# Tuning a minibinder against a putative restriction endonuclease domain

The starting design is a 94-residue minibinder that lays its first strand alongside a strand of its target and rests its helices on the neighbouring surface. The target is a putative restriction endonuclease domain-containing protein from Actinomycetes.

Target sequence: MDDLFTLPDLPSHAELIDGSLVFAAPQTSFHSVMIDLLVAGLRRTVPSRLKVSRGMTIVLDRRNGPEPDVSVIRAEGYASLEQTSFHVSDVVLAVEVVSPESESRDRDTKPHKYATAGIPYFWLVEMTEGNHRPVVRTYELDPVAKQYESTGIHHDQLKLGAPFDIDIDIDISPEAFKDV

Starting design: SIRLTIRQAVALFEFYAARFSDSDSAEEFEKMLERLEEALARGDDEEAYFLLLQLAKRMVRALSSEEMEELFREFARENGLDPDGFEFELRPPQ

Predicted starting complex, target first:
Amino acid sequence: MDDLFTLPDLPSHAELIDGSLVFAAPQTSFHSVMIDLLVAGLRRTVPSRLKVSRGMTIVLDRRNGPEPDVSVIRAEGYASLEQTSFHVSDVVLAVEVVSPESESRDRDTKPHKYATAGIPYFWLVEMTEGNHRPVVRTYELDPVAKQYESTGIHHDQLKLGAPFDIDIDIDISPEAFKDV
Amino acid sequence: SIRLTIRQAVALFEFYAARFSDSDSAEEFEKMLERLEEALARGDDEEAYFLLLQLAKRMVRALSSEEMEELFREFARENGLDPDGFEFELRPPQ
């Protein structure tokens, strides 16, 4: 039996935010399913100059080491297989999947820190209130303002030309997220 | 979520090591905690924050969700913190 499938409790993530240690609650089914879907989808088209990562610390500065749900990293940012973090200069895309527990961090605190640190692309992933389907909100950094500007809202298909050619089917039903 | 200062985190790791760690990993955890305390004492903030995060990740990986809840509730009680003041959620809000 696969050890991943025999672990009913996934560990909570720990992050360093403004010099404080922050522990998050266990992830929801929506969070888990969306991370798996996005990692697989990104890896299908990612060019060799980039790598897709999940659950890895991004060191923004001495006091800030957040852990985006998914990230896209320049290939040269992988110095060794024993690496436990990435330097922010190697990060091309940070992705946050909103959960009720982490909503303020996902919507405000972490995107602000990513933009200030110069990460070129950011995605916010959430479940729509009305039909309980995924939506991906995409953003690009204004490097002068150090702020993200919205570039799109995607419901069924995430089709983009930047940071590379991306084409991900995100039309999945609410039933895929329920636990029995 | 649960947010801890450095001082609170060190106290949590000491509490965890004394009560919840198993013998197979306890020695390495305790060595890392000693290194953290040494880094704090000499003002090496970069090493201190790095070790703080590594200790947290090791502890989280070692515990089930039930054990994590027990750890934080017992820790809050012992340190005079309000257990209900933590932003801690076992289930998503409805």
């Amino acid at each position: 039996m696969d050890d991943l499938f025999t672990l009913p409790d996934l560990p909570s993530h720990a992050e360093l935010i403004d010099g404080s240690l922050v522990f998050a609650a266990p992830q929801t089914s929506f969070h888990s399913v969306m991370i798996d879907l996005l990692v697989a989808g990104l890896r299908r088209t990612v060019p060799s100059r980039l790598k897709v990562s999940r659950g890895m610390t991004i060191v923004l500065d001495r006091r800030n080491g957040p852990e985006p749900d998914v990230s896209v990293i320049r290939a040269e940012g992988y110095a060794s297989l024993e690496q436990t973090s990435f330097h922010v200069s190697d990060v091309v895309l940070a992705v946050e999947v909103v959960s009720p527990e982490s909503e303020s961090r996902d919507r405000d605190t972490k995107p602000h820190k990513y933009a200030t640190a110069g990460i070129p692309y950011f995605w916010l992933v959430e479940m729509t209130e009305g039909n309980h389907r995924p939506v991906v909100r995409t953003y690009e950094l204004d490097p002068v303002a150090k702020q993200y500007e919205s570039t799109g809202i995607h419901h069924d298909q995430l089709k983009l030309g930047a940071p590379f050619d991306i084409d991900i089917d995100i039309d999945i039903s609410p039933e895929a997220f329920k636990d029995v | 979520s649960i947010r801890l200062t450095i001082r609170q985190a060190v106290a949590l790791f000491e509490f965890y090591a004394a009560r919840f760690s198993d013998s197979d990993s306890a020695e390495e955890f305790e060595k890392m905690l000693e290194r953290l305390e040494e880094a704090l004492a000499r003002g090496d903030d970069e090493e201190a924050y790095f070790l703080l995060l590594q200790l947290a990740k090791r502890m989280v990986r070692a515990l089930s969700s039930e054990e994590m809840e027990e750890l934080f509730r017992e820790f809050a009680r012992e340190n005079g913190l309000d257990p209900d003041g933590f932003e801690f959620e076992l289930r998503p809000p409805q």

The binder's Ile2 and Leu4 form backbone hydrogen bonds with target Phe23 and Leu21, and its helices gather hydrophobic side chains around those same two residues. Along the third helix, binder Tyr49 reaches target Leu16 and Arg63, while binder Lys57 forms a salt bridge with target Glu67.

All structures and outcomes here are computed predictions, and none has been confirmed by experiment. Each candidate applies its swaps to the template, meaning the best design so far.

## 1. A56G/P92V

Binder Ala56 rests against target Leu21 and Phe23, while Pro92, in a binder loop, has no lasting contact. The result is a predicted gain, and this becomes the template.

The binder shifts, with Gly56 only grazing the target. Its Leu53 and Val60 pick up target Leu16 and His13, although the salt bridge is lost. Removing a methyl group may let the helix settle differently.

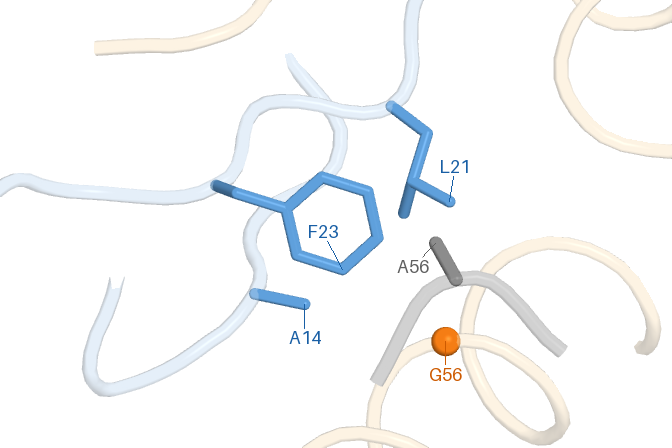
A56G beside target Ala14, Leu21 and Phe23, with the old side chain gray, the new one orange and target residues blue. Dashes in these pictures mark polar contacts in a single prediction; the text counts only contacts that most of the models share.

## 2. I2F/R3K/F13M

Binder Ile2 pairs with target Phe23, Arg3 hydrogen-bonds to the backbone of target Ile17, and Phe13 leans on target Leu21. This candidate is inferior by the score and is set aside.

Phe2 keeps the strand pairing, but Lys3 loses the hydrogen bond and Met13 only brushes Leu21. Lysine, shorter and with fewer donor groups, may be a poor stand-in for arginine here.

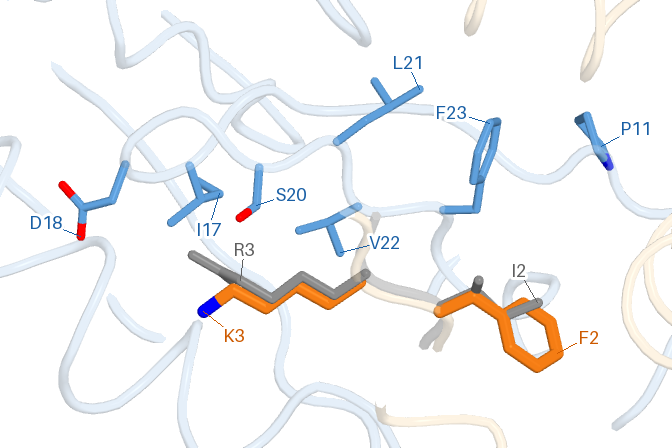
I2F and R3K near target Ile17, Ser20, Val22 and Phe23.

## 3. L4M/T5N/E66R

Binder Leu4 pairs with target Leu21 and touches Phe23. The binder's Thr5 skims target Ser20, and its Glu66 has no steady partner. The swaps bring a predicted gain and are carried forward.

Met4 retains the backbone pairing but not the Phe23 contact, and the other two positions engage nothing new. The contacts do not explain the improvement.

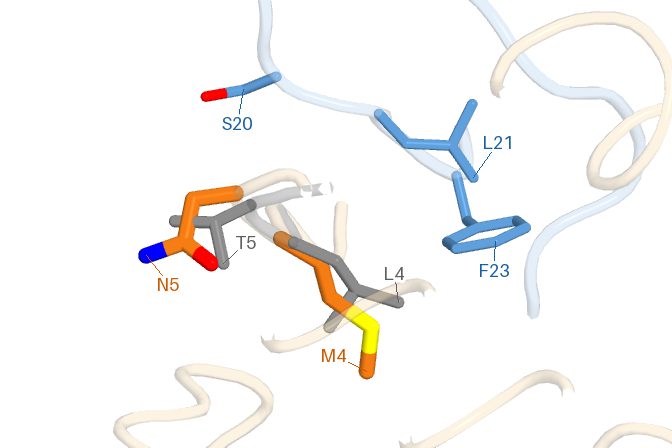
L4M and T5N alongside target Ser20, Leu21 and Phe23.

## 4. I6T/A9D/L53K

Binder Leu53 lies against target Glu15 and Leu16. In the binder's first helix, Ala9 just reaches target Leu21 and Ile6 makes no regular contact. A large predicted loss follows, so the template stays.

No reliable binding arrangement emerges. Two new charges near hydrophobic target residues are a plausible cause, since charged groups are costly to remove from water.

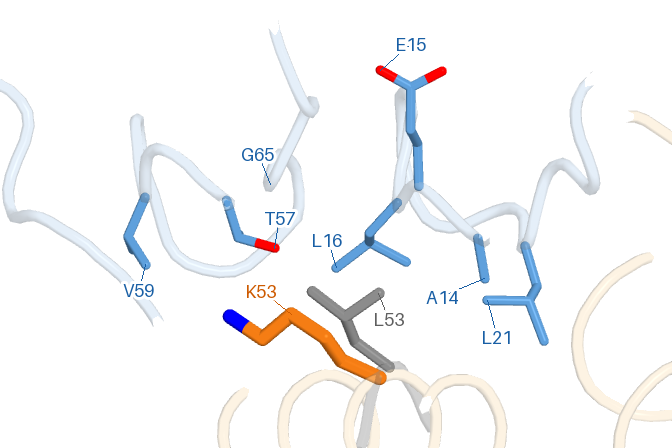
L53K laid onto the template's pose, near target Ala14, Glu15, Leu16 and Leu21.

## 5. Y49W/K57Q

Binder Tyr49 contacts target Leu16 and Gly19 and hydrogen-bonds to Arg63. Binder Lys57 bonds to target Thr57 and the backbone of Thr84. By the score, the pair is far inferior and is dropped.

Trp49 still touches Leu16 and Arg63 but forms no hydrogen bond, and Gln57 switches to the backbone of target Ala14. Binder Leu53 also loses Leu16. The bulkier ring may crowd this patch, though either swap could be responsible.

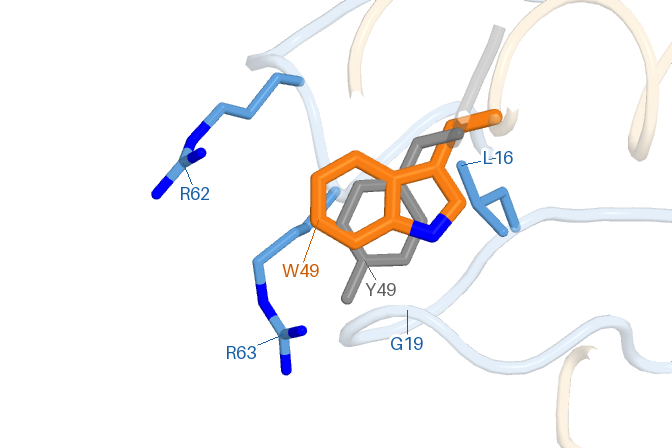
Y49W among target Leu16, Gly19, Arg62 and Arg63.

## 6. E46Q/L53I/K57T

In the binder's third helix, Glu46 meets target Arg62, Leu53 covers target Glu15 and Leu16, and Lys57 bonds to target Thr57 and Thr84. The predicted loss is large, and the template holds.

The binder can no longer be placed with confidence. Isoleucine and threonine both branch next to the backbone, which may suit this helix and its packing poorly.

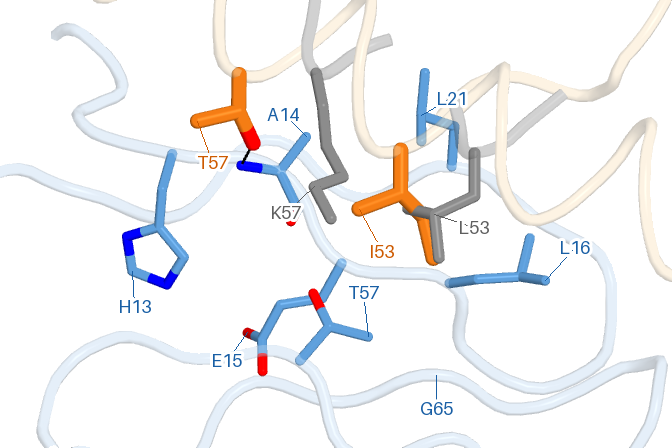
L53I and K57T with target Ala14, Glu15, Leu16 and Thr57.

## 7. G56A/D84L

Binder Gly56 sits lightly over target Ala14, Leu21 and Phe23, while binder Asp84 has no stable contact. This combination gives a predicted loss and is not kept.

Ala56 regains its contacts with Leu21 and Phe23, so more contact need not mean a better design. Together with the first candidate, this suggests a preference for glycine, although neither comparison changes position 56 alone.

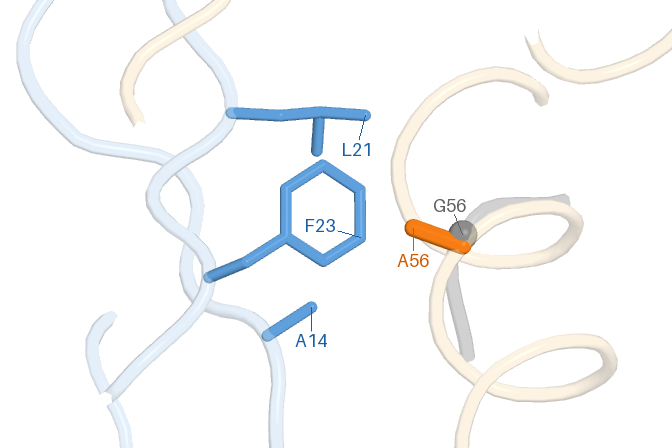
G56A facing target Ala14, Leu21 and Phe23.

## 8. R3K/N5G/F13H

Binder Arg3 bonds to the backbone of target Ile17, Asn5 grazes target Ser20, and Phe13 covers target Leu21. The candidate proves far inferior by the score, leaving the template in place.

The binder moves, bringing its Ala9 onto Leu21. Lys3 again misses the hydrogen bond, and His13 hardly reaches Leu21. A more polar ring and a flexible glycine just after the strand may both add to the cost.

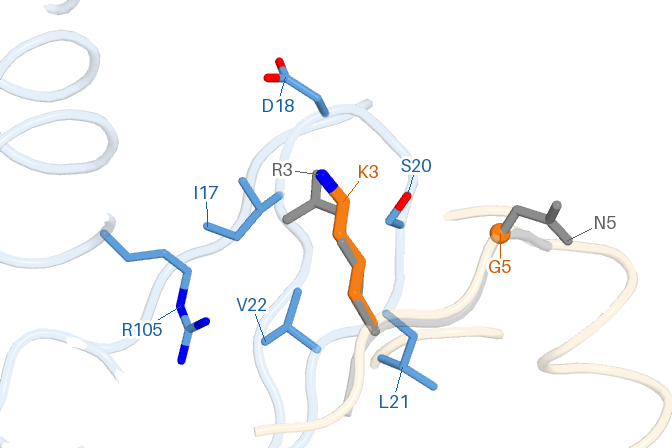
R3K and N5G near target Ile17, Ser20 and Val22.

## 9. M4Q/E69N

Binder Met4 pairs its backbone with target Leu21, whereas binder Glu69 has no consistent partner. The outcome is a large predicted loss, and both swaps are discarded.

The first strand loses its hydrogen bonds to target Ile17, Leu21 and Phe23, and binder Phe88 pairs with Phe23 instead. Although strand pairing uses backbone atoms, it may take a hydrophobic side chain at position 4 to hold the strand in place.

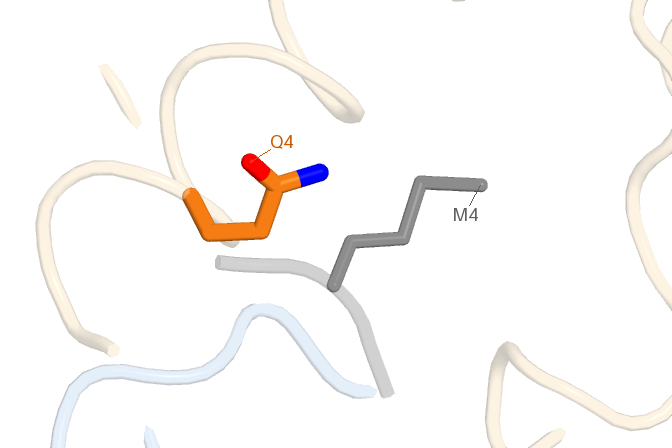
M4Q, with the old binder laid onto the new pose and no target residue close enough to draw.

## 10. M4A/L53R/K57N

Binder Met4 pairs with target Leu21, Leu53 rests on target Glu15 and Leu16, and Lys57 reaches target Thr57 and Thr84. Changing all three is far inferior by the score, and the template is retained.

The prediction finds no convincing placement. Alanine and asparagine shorten two interface side chains while arginine puts charge beside Leu16, and any of these could contribute.

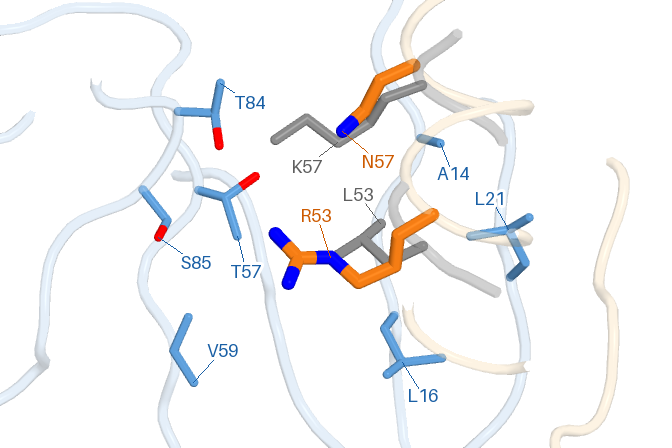
L53R and K57N near target Leu16, Thr57 and Thr84.

## 11. L12F/M68L/G85S

Binder Leu12 touches target Phe23, while the binder's Met68 and Gly85 make no sustained contact. This candidate is superior by the score and takes over as the template.

In a shifted pose, binder Phe12, Leu68 and Met4 all press against Phe23, as binder Met59 and Phe72 draw away from it. Binder Val60 adds target Ala14, and Ser64 hydrogen-bonds to target Asp9. A better hydrophobic fit around Phe23 is a likely explanation, though no single swap can claim it.

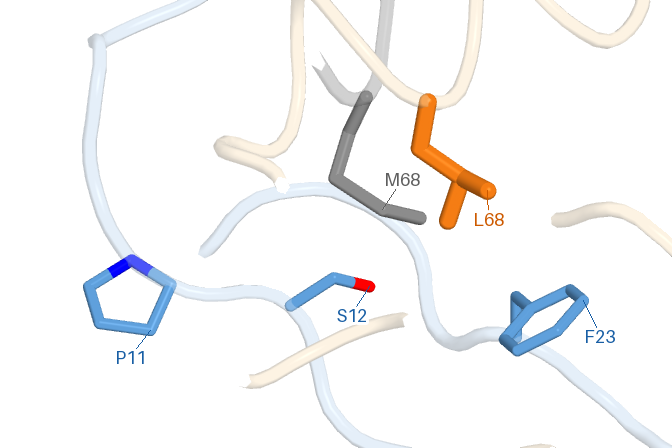
M68L beside target Pro11, Ser12 and Phe23.

## 12. R3K/Y49R/L53Q

Binder Arg3 bonds to target Ile17, Tyr49 spans target Leu16, Gly19 and Arg63, and Leu53 covers target Ala14 through Leu16. A large predicted loss keeps these swaps out of the template.

Where the binder sits becomes uncertain. Polar replacements probably cover Leu16 poorly, and Arg49 may also be repelled by target Arg62 and Arg63.

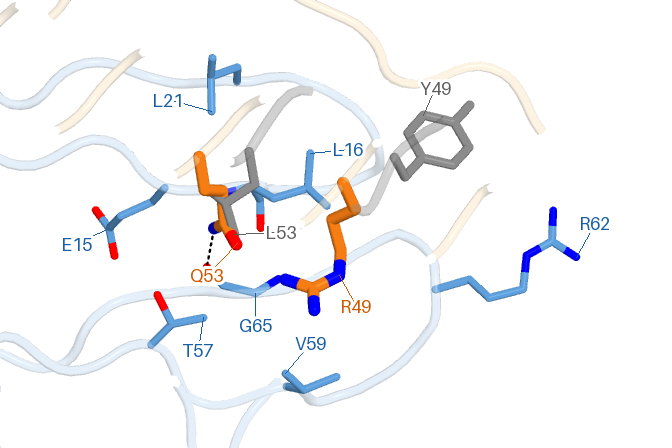
Y49R and L53Q with target Glu15, Leu16 and Arg62.

## 13. L52K/M59Y/R66A

Binder Leu52 nestles against target Leu16 and Leu21. The binder's Met59 brushes target Phe23, and its Arg66 bonds to the backbone of target Leu7. The score marks this set as far inferior, so it goes no further.

No dependable pose is found. Burying lysine against two leucines is a likely problem, though the bulky tyrosine or the missing arginine could matter too.

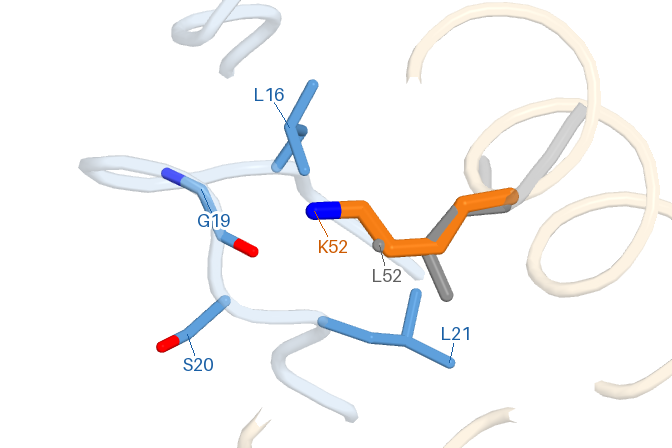
L52K laid onto the template's pose, beside target Leu16, Gly19, Ser20 and Leu21.

## 14. Y49D/L53E

Binder Tyr49 and Leu53 both contact target Leu16, and the tyrosine also bonds to target Arg63. Replacing them produces a large predicted loss, and the template stands.

The complex has no well-defined arrangement. Acids might seem to complement the nearby target arginines, but any attraction apparently cannot make up for the missing hydrophobic surface.

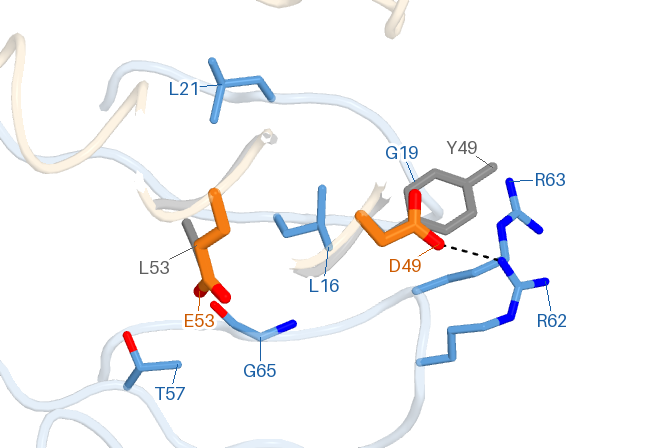
Y49D and L53E near target Leu16, Arg62 and Arg63.

## 15. S1G/F12N/D45A

Binder Ser1 touches target Ala24, Phe12 lies against target Phe23, and Asp45 skims target Arg62. Far inferior by the score, this candidate is also passed over.

Asn12 and Ala45 make no steady contact, and Gly1 only grazes the target. As the pose shifts, binder Tyr49 loses its hydrogen bond and Val60 leaves target His13 and Ala14. Despite some new contacts elsewhere, a small polar residue at position 12 may leave Phe23 poorly enclosed.

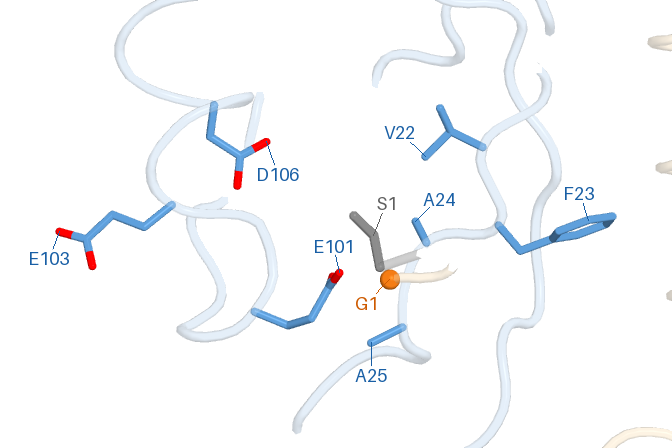
S1G near target Phe23, Ala24 and Glu101.

## 16. F13M/S65Y/R66E

Binder Phe13 covers target Leu21. Binder Ser65 shares a backbone hydrogen bond with target Leu10 and touches Pro26, while binder Arg66 bonds to target Leu7. The result is essentially a tie, and the template remains.

Tyr65 spreads over target Ser12 and Phe23 through Pro26, but the hydrogen bonds to target Leu7, Asp9 and Leu10 disappear. Met13 loosens on Leu21 as binder Ala9 meets it. The new packing may roughly offset what is lost.

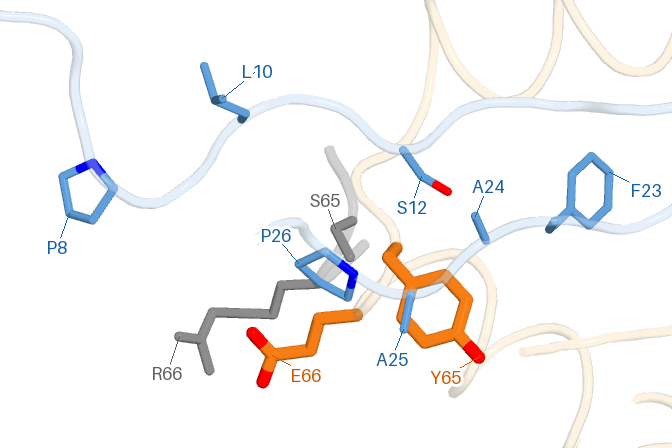
S65Y and R66E near target Leu10, Ser12, Phe23 and Pro26.

## What this target wants

The best design is candidate 11, which carries L4M/T5N/L12F/A56G/E66R/M68L/G85S/P92V. It is far superior to the start by the score, and its interface is predicted with confidence.

Final design: SIRMNIRQAVAFFEFYAARFSDSDSAEEFEKMLERLEEALARGDDEEAYFLLLQLGKRMVRALSSRELEELFREFARENGLDPDSFEFELRVPQ

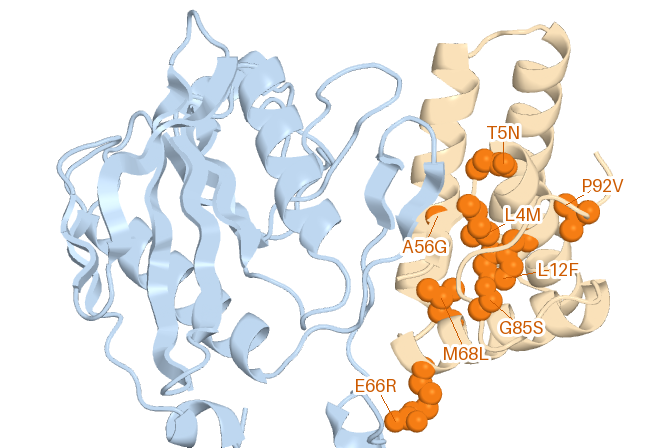
The final complex, with the target pale blue, the binder pale orange and side chains that differ from the start as orange spheres.

The predictions favor a binder that pairs a strand with target Leu21 and Phe23 and covers those side chains, along with Leu16, in hydrophobic residues. On the binder's strand, that means arginine at position 3 to reach the backbone of target Ile17, and methionine or leucine at position 4. In its helices, Phe12, Val60 and Leu68 surround target Phe23, Phe13 and Leu52 meet target Leu21, and tiny Gly56 appears to help the fit.

The binder's third helix fares best with tyrosine at 49 and leucine at 52 and 53 over target Leu16, plus lysine at 57 for hydrogen bonds. Binder positions 64 to 66 look more negotiable, since packing seems able to replace their polar contacts.

Because the swaps come in groups, individual preferences remain inferences. Even so, the predictions argue against lysine at binder position 3, polar residues at 4 and 12, and above all charge at 49, 52 or 53. Every candidate that replaces Tyr49, Leu53 or Lys57 suffers a large predicted loss.